Fitting a nanobody to the helical face of an Hpt domain

This site asks a binder to cover oily side chains while also satisfying the charged and polar groups beside them. It lies on the helices of an Hpt domain-containing protein from a Planctomycetaceae bacterium, where leucines, a methionine and a phenylalanine sit among acidic, basic and hydrogen-bonding residues. Every structure and binding outcome here comes from computation, not experiment.

Target: MSHERPSITPSMESSSRIINRQAALTRLGGSEQLFNDMVGFFREDAPQLSEAARQAVTDQDDAETRRTAHSLKGLAANIEASEVVRLAQQLEDLGRTGQLDEAPAVLHALNRAVADVMTACERSE

Starting nanobody: EVQLVESGGGLVQAGGSLRLSCAASGSIKVSGFMRWYRQAPGKQRELVASIYDWDYPIYVDSVKGRFTISRDNAENTLYLQMNSLKPEDTAVYYCWDLYYFGGVESYWGQGTQVTVSS

Here is the predicted structure of the unmutated complex.
Amino acid sequence: MSHERPSITPSMESSSRIINRQAALTRLGGSEQLFNDMVGFFREDAPQLSEAARQAVTDQDDAETRRTAHSLKGLAANIEASEVVRLAQQLEDLGRTGQLDEAPAVLHALNRAVADVMTACERSE
Amino acid sequence: EVQLVESGGGLVQAGGSLRLSCAASGSIKVSGFMRWYRQAPGKQRELVASIYDWDYPIYVDSVKGRFTISRDNAENTLYLQMNSLKPEDTAVYYCWDLYYFGGVESYWGQGTQVTVSS
């Protein structure tokens, strides 16, 4: 009965779900500098990876869809951007199985998730 | 112990080519996420290219079509092939690595000078 206080504001909880900072710091050995660096790497490379994935789906290129999705997944995992990781995994799987007819909906959701991370990165700066 | 050593820089005429190498030693493997950066005199260090798992490359706009990042896991070496060099490419070039052994660390090489004359 001693847990009565909500201790987390909704905006901090929302940012934590976009980028799981605690999980990312644990993965990075507690290093704030490495975490900030990885956030920067996402900002620098994720837009080009997202566009490449979109182009690969448009081109019906299974292998390129897999490669770009895999790369974006790895980049997102380093900062524990779990929604990007999940959607990039789905896109990678669709590329692996040749089911690119299903890819546009996943890609749209993935692009939105990437944009959410980009916005969250701006706030942490 | 753990080192990244760049080589292959030098003086070249505009329009020429160079291939930079970044040899990794110790427990570092060149199989993950790596980058090339450069720093011109009086400027901040800037990204040139990234390479991801499965060797997917990303380039900044100013080098697209001219530079190629690659690696050879058997040689444990990252490369930057630079073609159609311009005086604006003059800089010290650094490789950078992130690895997960005994903790997560990032490592920089010492740099190699590239000078492109007009």

Numbering runs sequentially along each chain, without an antibody scheme. At the start, the binder's CDR3 covers target Leu28, Leu34 and Met38, while its Phe33, Arg35 and Trp96 gather around target Phe41. Arg35 also forms salt bridges to target Glu44 and Asp45, and CDR2 stretches from there to target Arg67 and His70. Each round makes swaps in the reference, the best binder so far.

Round 1. Once F33Y/I58R is introduced, binding is expected to fall far below the reference. Binder Phe33 in CDR1 normally rests on target Phe41, and Ile58 in CDR2 on target Asp45, Gln48 and Leu49. The swaps add polarity to both packing positions, but without a reliable model of the complex, neither can be singled out.

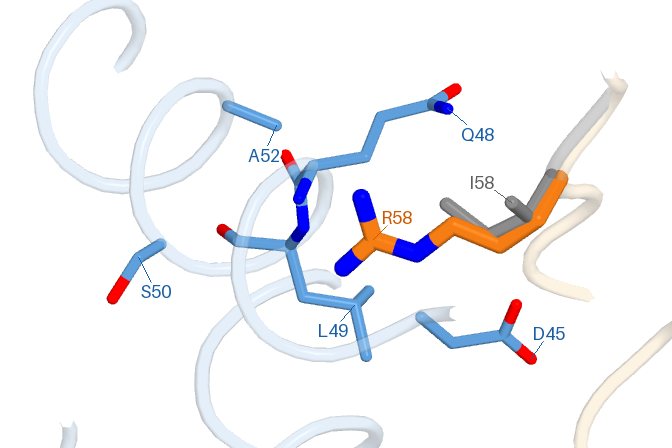
I58R overlaid on the earlier pose near target Asp45, Gln48 and Leu49, with the old side chain gray, the new one orange and target residues blue. The close-ups each come from a single predicted structure, whose polar contacts are dashed; a bond that most other predictions lack is treated as absent in the text.

Round 2. With S106I, predicted binding goes up. Binder Ser106 in CDR3 only grazes target Leu34, whereas isoleucine lies against target Leu34, Asp37 and Phe41. A branched hydrocarbon probably buries oily surface that the small, polar serine leaves open. This variant becomes the reference.

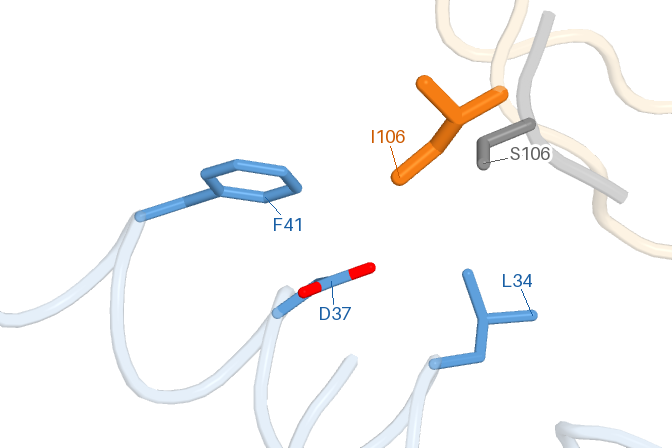
S106I beside target Leu34, Asp37 and Phe41.

Round 3. Under Y56W/W96F/L98W, modelled binding suffers badly. In the reference, binder Tyr56 covers target Leu49, Glu64, Arg67 and Thr68, while Trp96 and Leu98 meet target Phe41 and Met38 respectively. The two new tryptophans may crowd the interface, but no dependable pose emerges to test that idea.

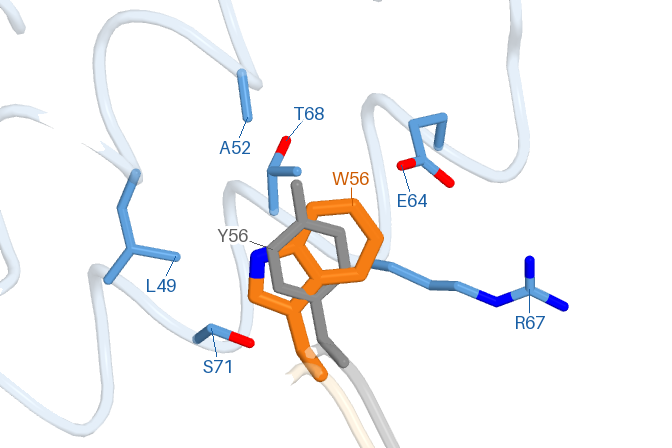
Y56W among target Leu49, Glu64, Arg67 and Thr68.

Round 4. For binding to the target, W54D is predicted to be harmful. Binder Trp54 in CDR2 lies across target Arg66, Arg67 and His70. Aspartate keeps the backbone hydrogen bond and packing with Arg67 and forms a salt bridge to Arg66, but leaves His70. In this setting, an exposed charge pair seems not to repay the loss of the broad ring. Trp54 stays.

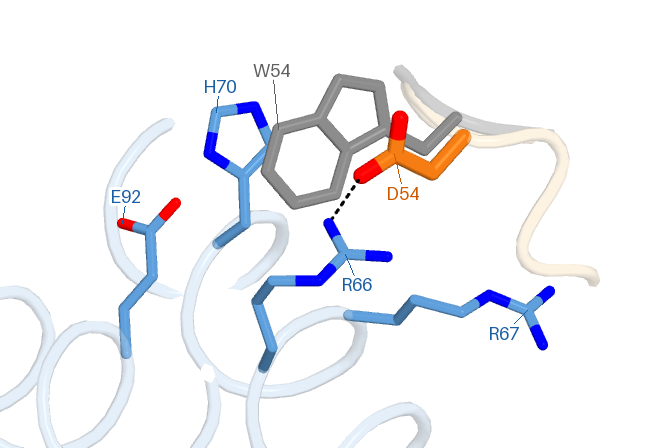
W54D facing target Arg66, Arg67 and His70.

Round 5. The Y56V/W96L variant outperforms the reference in predicted binding. Binder Val56 keeps only target Arg67 from the tyrosine's wide footprint, Leu96 still meets target Phe41, and Ile106 now reaches target Met38. Smaller side chains may let the binder settle more snugly, though their contributions cannot be separated. Both swaps carry forward.

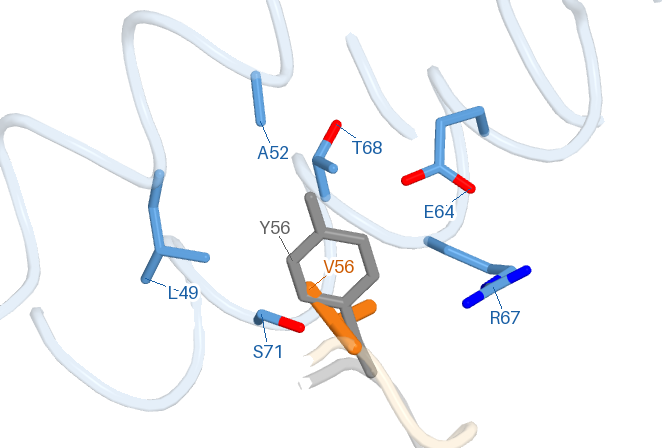
Y56V near target Leu49, Glu64, Arg67 and Thr68.

Round 6. With G32Q/W54D/D55G in place, the target is predicted to be engaged better than by the reference. Binder Gly32 in CDR1 has no lasting contact, but glutamine's amide hydrogen bonds to target Asn78 and the backbone of target Gly74. Binder Asp54 now lies against target Arg67 and His70 and hydrogen bonds to target Ser71. Gly55 gives up a faint touch on Arg67, and Val56 gains target Thr68. Since W54D alone lost ground earlier, either its new surroundings suit it or the other swaps outweigh its cost. All three are kept.

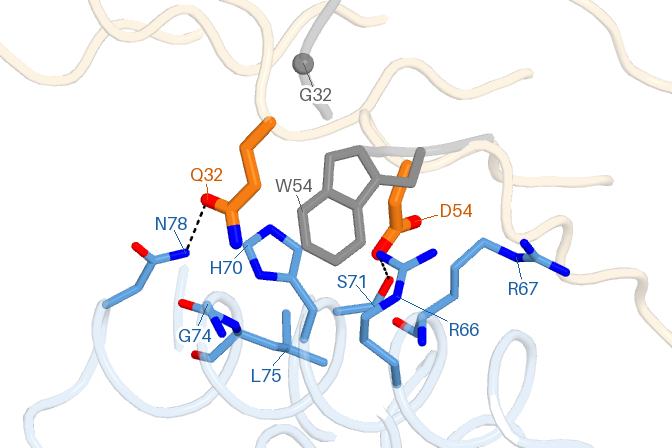
W54D and G32Q along target Arg67, His70, Ser71, Gly74 and Asn78.

Round 7. Once L96S is made, binding is expected to decrease relative to the reference. Binder Leu96 in CDR3 presses on target Phe41, as tryptophan did before it, while serine makes no stable contact. The position appears to need enough nonpolar bulk to reach the ring, so leucine remains.

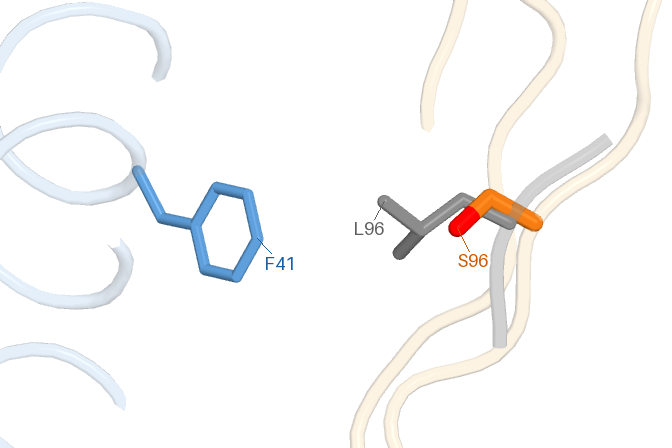
L96S next to target Phe41.

Round 8. With Y52I/D53E/I58K, predicted binding goes down sharply. In CDR2, binder Tyr52 loses the hydroxyl that bonds to target Asp45, Asp53 lengthens beside target His70, and Ile58 becomes charged where it covered target Gln48 and Leu49. The complex cannot be modelled with confidence, so the cause is unresolved.

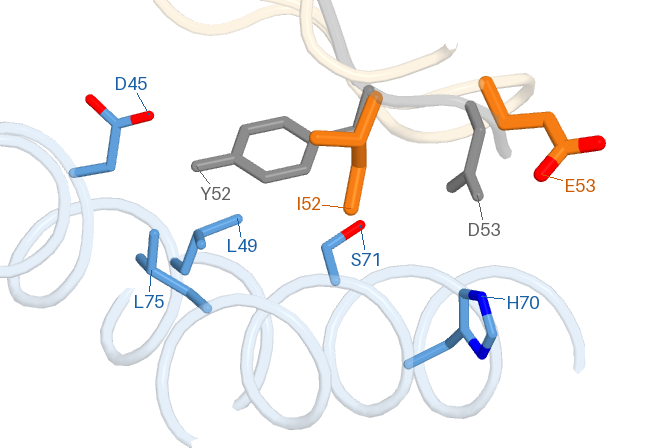
Y52I and D53E overlaid on the earlier pose near target Asp45, Leu49, His70 and Ser71.

Round 9. Under Q32L/R35V/I106V, computed binding suffers heavily. Leucine cannot make binder Gln32's hydrogen bonds to target Gly74 and Asn78, and valine cannot replace Arg35's salt bridges to target Glu44 and Asp45. Binder Ile106 also shortens over the patch around target Leu34 and Met38. Any of these could matter, and no trustworthy pose distinguishes them.

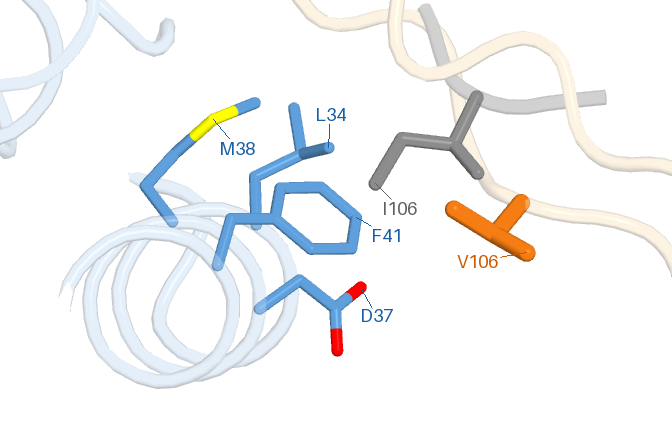
I106V overlaid on the earlier pose near target Leu34, Asp37, Met38 and Phe41.

Round 10. For binding, R35S/S50G/V56K is predicted to be very harmful. Binder Arg35 and Ser50 both serve target Asp45, and the swaps remove the charge of one and the hydroxyl of the other. Lys56 also brings positive charge to a position beside target Arg67. Unpartnered acids and repulsion are plausible causes, but the binder's placement is too uncertain to say.

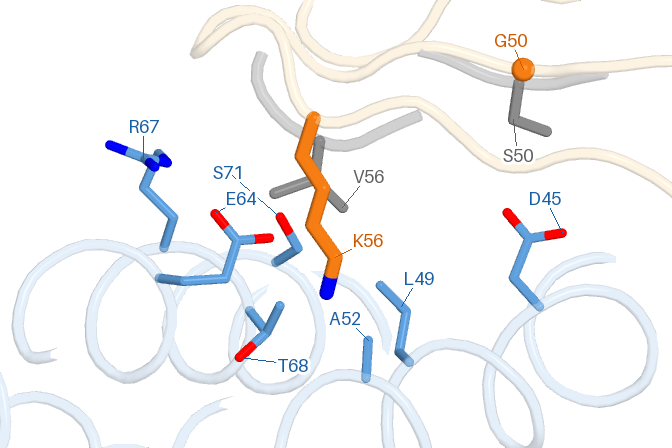
V56K and S50G overlaid on the earlier pose near target Asp45, Arg67 and Thr68.

Round 11. The V56G/Y59L/L96G variant falls far short of the reference in predicted binding and has no credible pose. Glycines strip away the binder side chains that meet target Arg67 and Thr68 (Val56) and Phe41 (Leu96). The latter loss echoes L96S. Binder Tyr59 bonds to target Gln48 through its backbone, so the effect of leucine there is unclear.

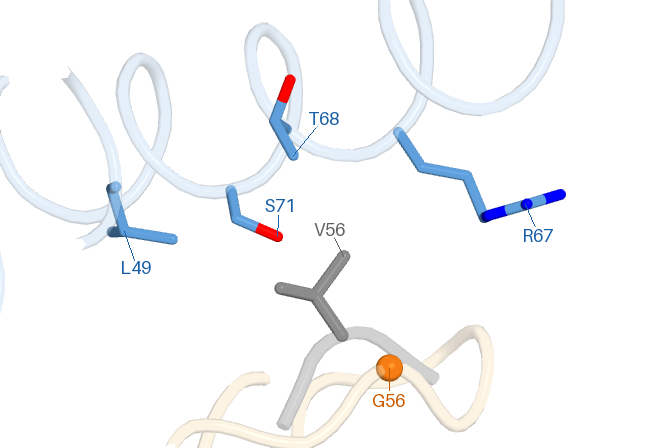
V56G overlaid on the earlier pose near target Leu49, Arg67 and Thr68.

Round 12. With V56F/L98M in place, the target is predicted to be engaged less well than by the reference. Binder Phe56 adds target Leu49 and Ala52 to valine's contacts, and Met98 adds target Phe41 to Met38. Binder Ile58 gains target Asp45 and Tyr100 bonds to target Arg27, but binder Ser50 loses its hydrogen bond to Asp45. The extra bulk may disturb that polar contact, though neither swap is isolated.

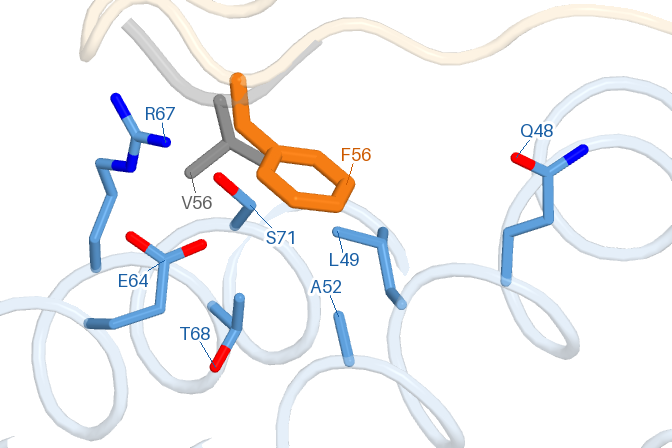
V56F among target Leu49, Ala52, Arg67 and Thr68.

Round 13. Once R35V/I58L/V104Y is introduced, binding is expected to drop steeply, with no reliable pose. The binder again loses Arg35's pairing with target Glu44 and Asp45. Leu58 changes the branching over target Gln48 and Leu49, and Tyr104 puts a ring where valine met target Leu28 and Met38. Every variant lacking Arg35 has fared this badly, although each carries other swaps too.

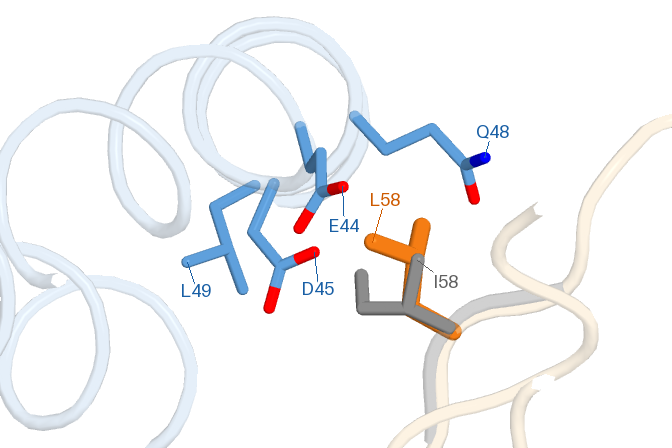
I58L overlaid on the earlier pose near target Asp45, Gln48 and Leu49.

Round 14. With Y52F, predicted binding goes down. Binder Phe52 keeps tyrosine's packing on target Asp45, Leu49 and Ser71, and both it and Phe33 gain target Leu75. The hydrogen bond to Asp45 disappears, however. Because only a hydroxyl is removed, that bond probably matters more than the added packing, and tyrosine stays.

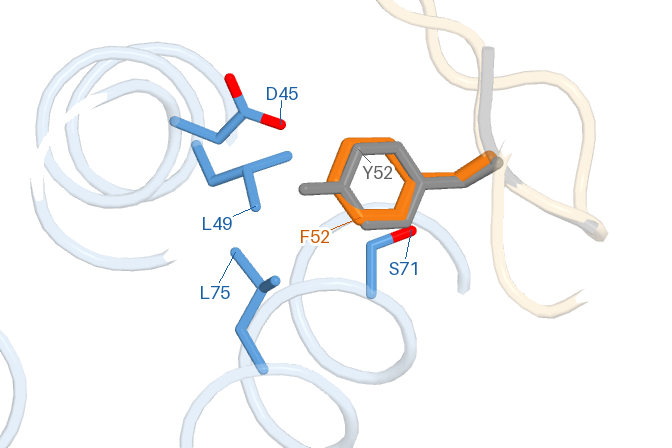
Y52F among target Asp45, Leu49, Ser71 and Leu75.

Round 15. Under Y100R, modelled binding is essentially unaffected. Arginine at this CDR3 position preserves tyrosine's hydrogen bond to target Asn78, while bringing a like charge near target Arg27. The position seems to tolerate either polar side chain, and the reference keeps Tyr100.

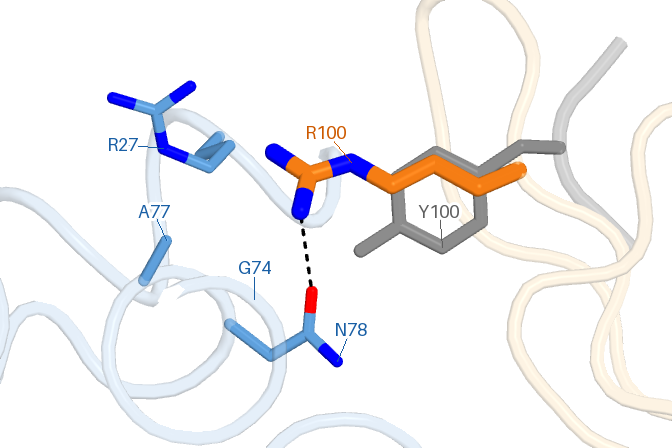
Y100R near target Arg27 and Asn78.

Round 16. For binding, Q32Y/D53T/Y59E is predicted to be detrimental. Binder Tyr32 rests on target Gly74 and trades glutamine's hydrogen bonds for bonds to the backbone of target Ser71 and Leu75. Thr53 loses a light touch on target His70, Glu59 loses the backbone bond to target Gln48, and Asp54 no longer bonds to Ser71. New packing by binder Leu98 on target Phe41 and Tyr100 on target Asn78 apparently cannot offset the rearranged hydrogen bonds.

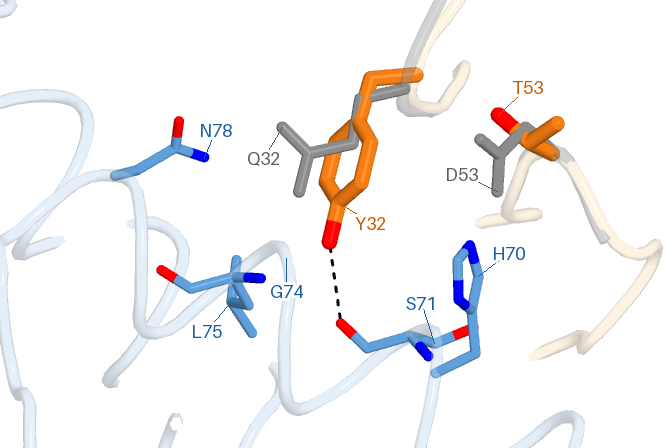
Q32Y and D53T along target His70, Ser71, Gly74, Leu75 and Asn78.

Round 17. The Y52N variant underperforms the reference in predicted binding. Binder Asn52 bonds to target Ser71 but gives up tyrosine's packing and its bond to target Asp45. Binder Ser50 also releases Asp45, Asp54 releases Ser71, and Val56 leaves target Thr68. Asp54 gains a salt bridge to target Arg66, and Gly55 a backbone bond to target Arg67. Together with Y52F, this suggests the position needs a polar tip on a side chain long enough to reach Asp45.

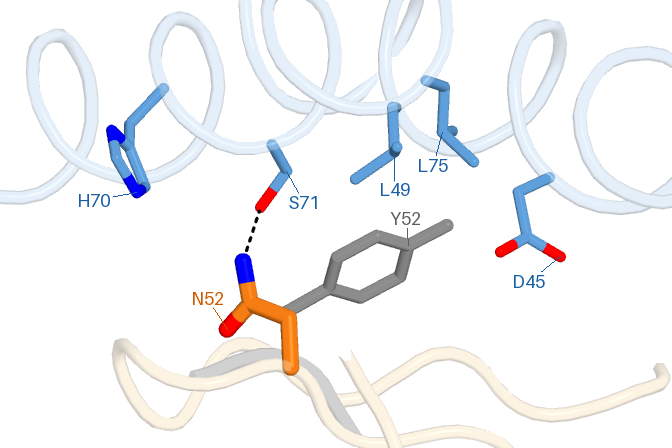
Y52N among target Asp45, Leu49, His70 and Ser71.

The best design overall is the one from round 6, carrying G32Q/W54D/D55G/Y56V/W96L/S106I. Its interface is modelled confidently, and it is predicted to bind far better than the start.

Final nanobody: EVQLVESGGGLVQAGGSLRLSCAASGSIKVSQFMRWYRQAPGKQRELVASIYDDGVPIYVDSVKGRFTISRDNAENTLYLQMNSLKPEDTAVYYCLDLYYFGGVEIYWGQGTQVTVSS

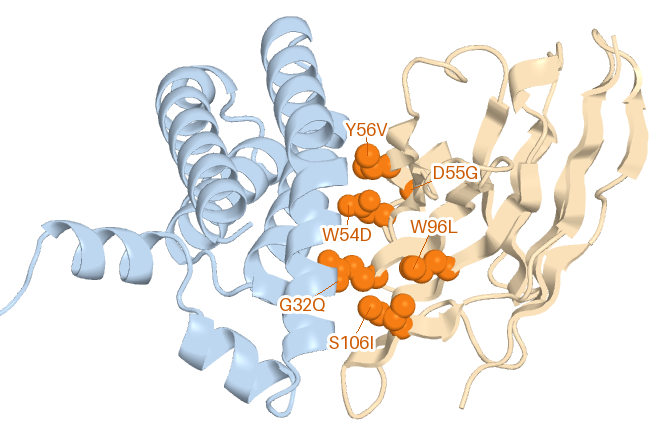
The final complex, with the target pale blue, the binder pale orange and side chains that differ from the start as orange spheres.

For this target, the predictions favor nonpolar cover on the patch formed by Leu28, Leu34, Met38 and Phe41. Binder Phe33, Leu96, Leu98, Val104 and Ile106 supply it, with the clearest evidence for isoleucine at 106 and against serine at 96. The adjacent acids, target Glu44 and Asp45, appear to want a positive charge and hydroxyl donors, provided by binder Arg35, framework Tyr37, Ser50 and Tyr52. Tyrosine at 52 is preferred to both phenylalanine and asparagine.

With less certainty, since they were tested only in combination, the predictions favor compact hydrophobic residues at binder 56 and 58 and glutamine at 32, reaching target Gly74 and Asn78. Asp54 is supported only alongside Gln32 and Gly55, while position 100 accepts tyrosine or arginine. The modelled results argue against removing Arg35, putting positive charge at 56 or 58, or accepting extra packing at the price of a hydrogen bond to target Asp45.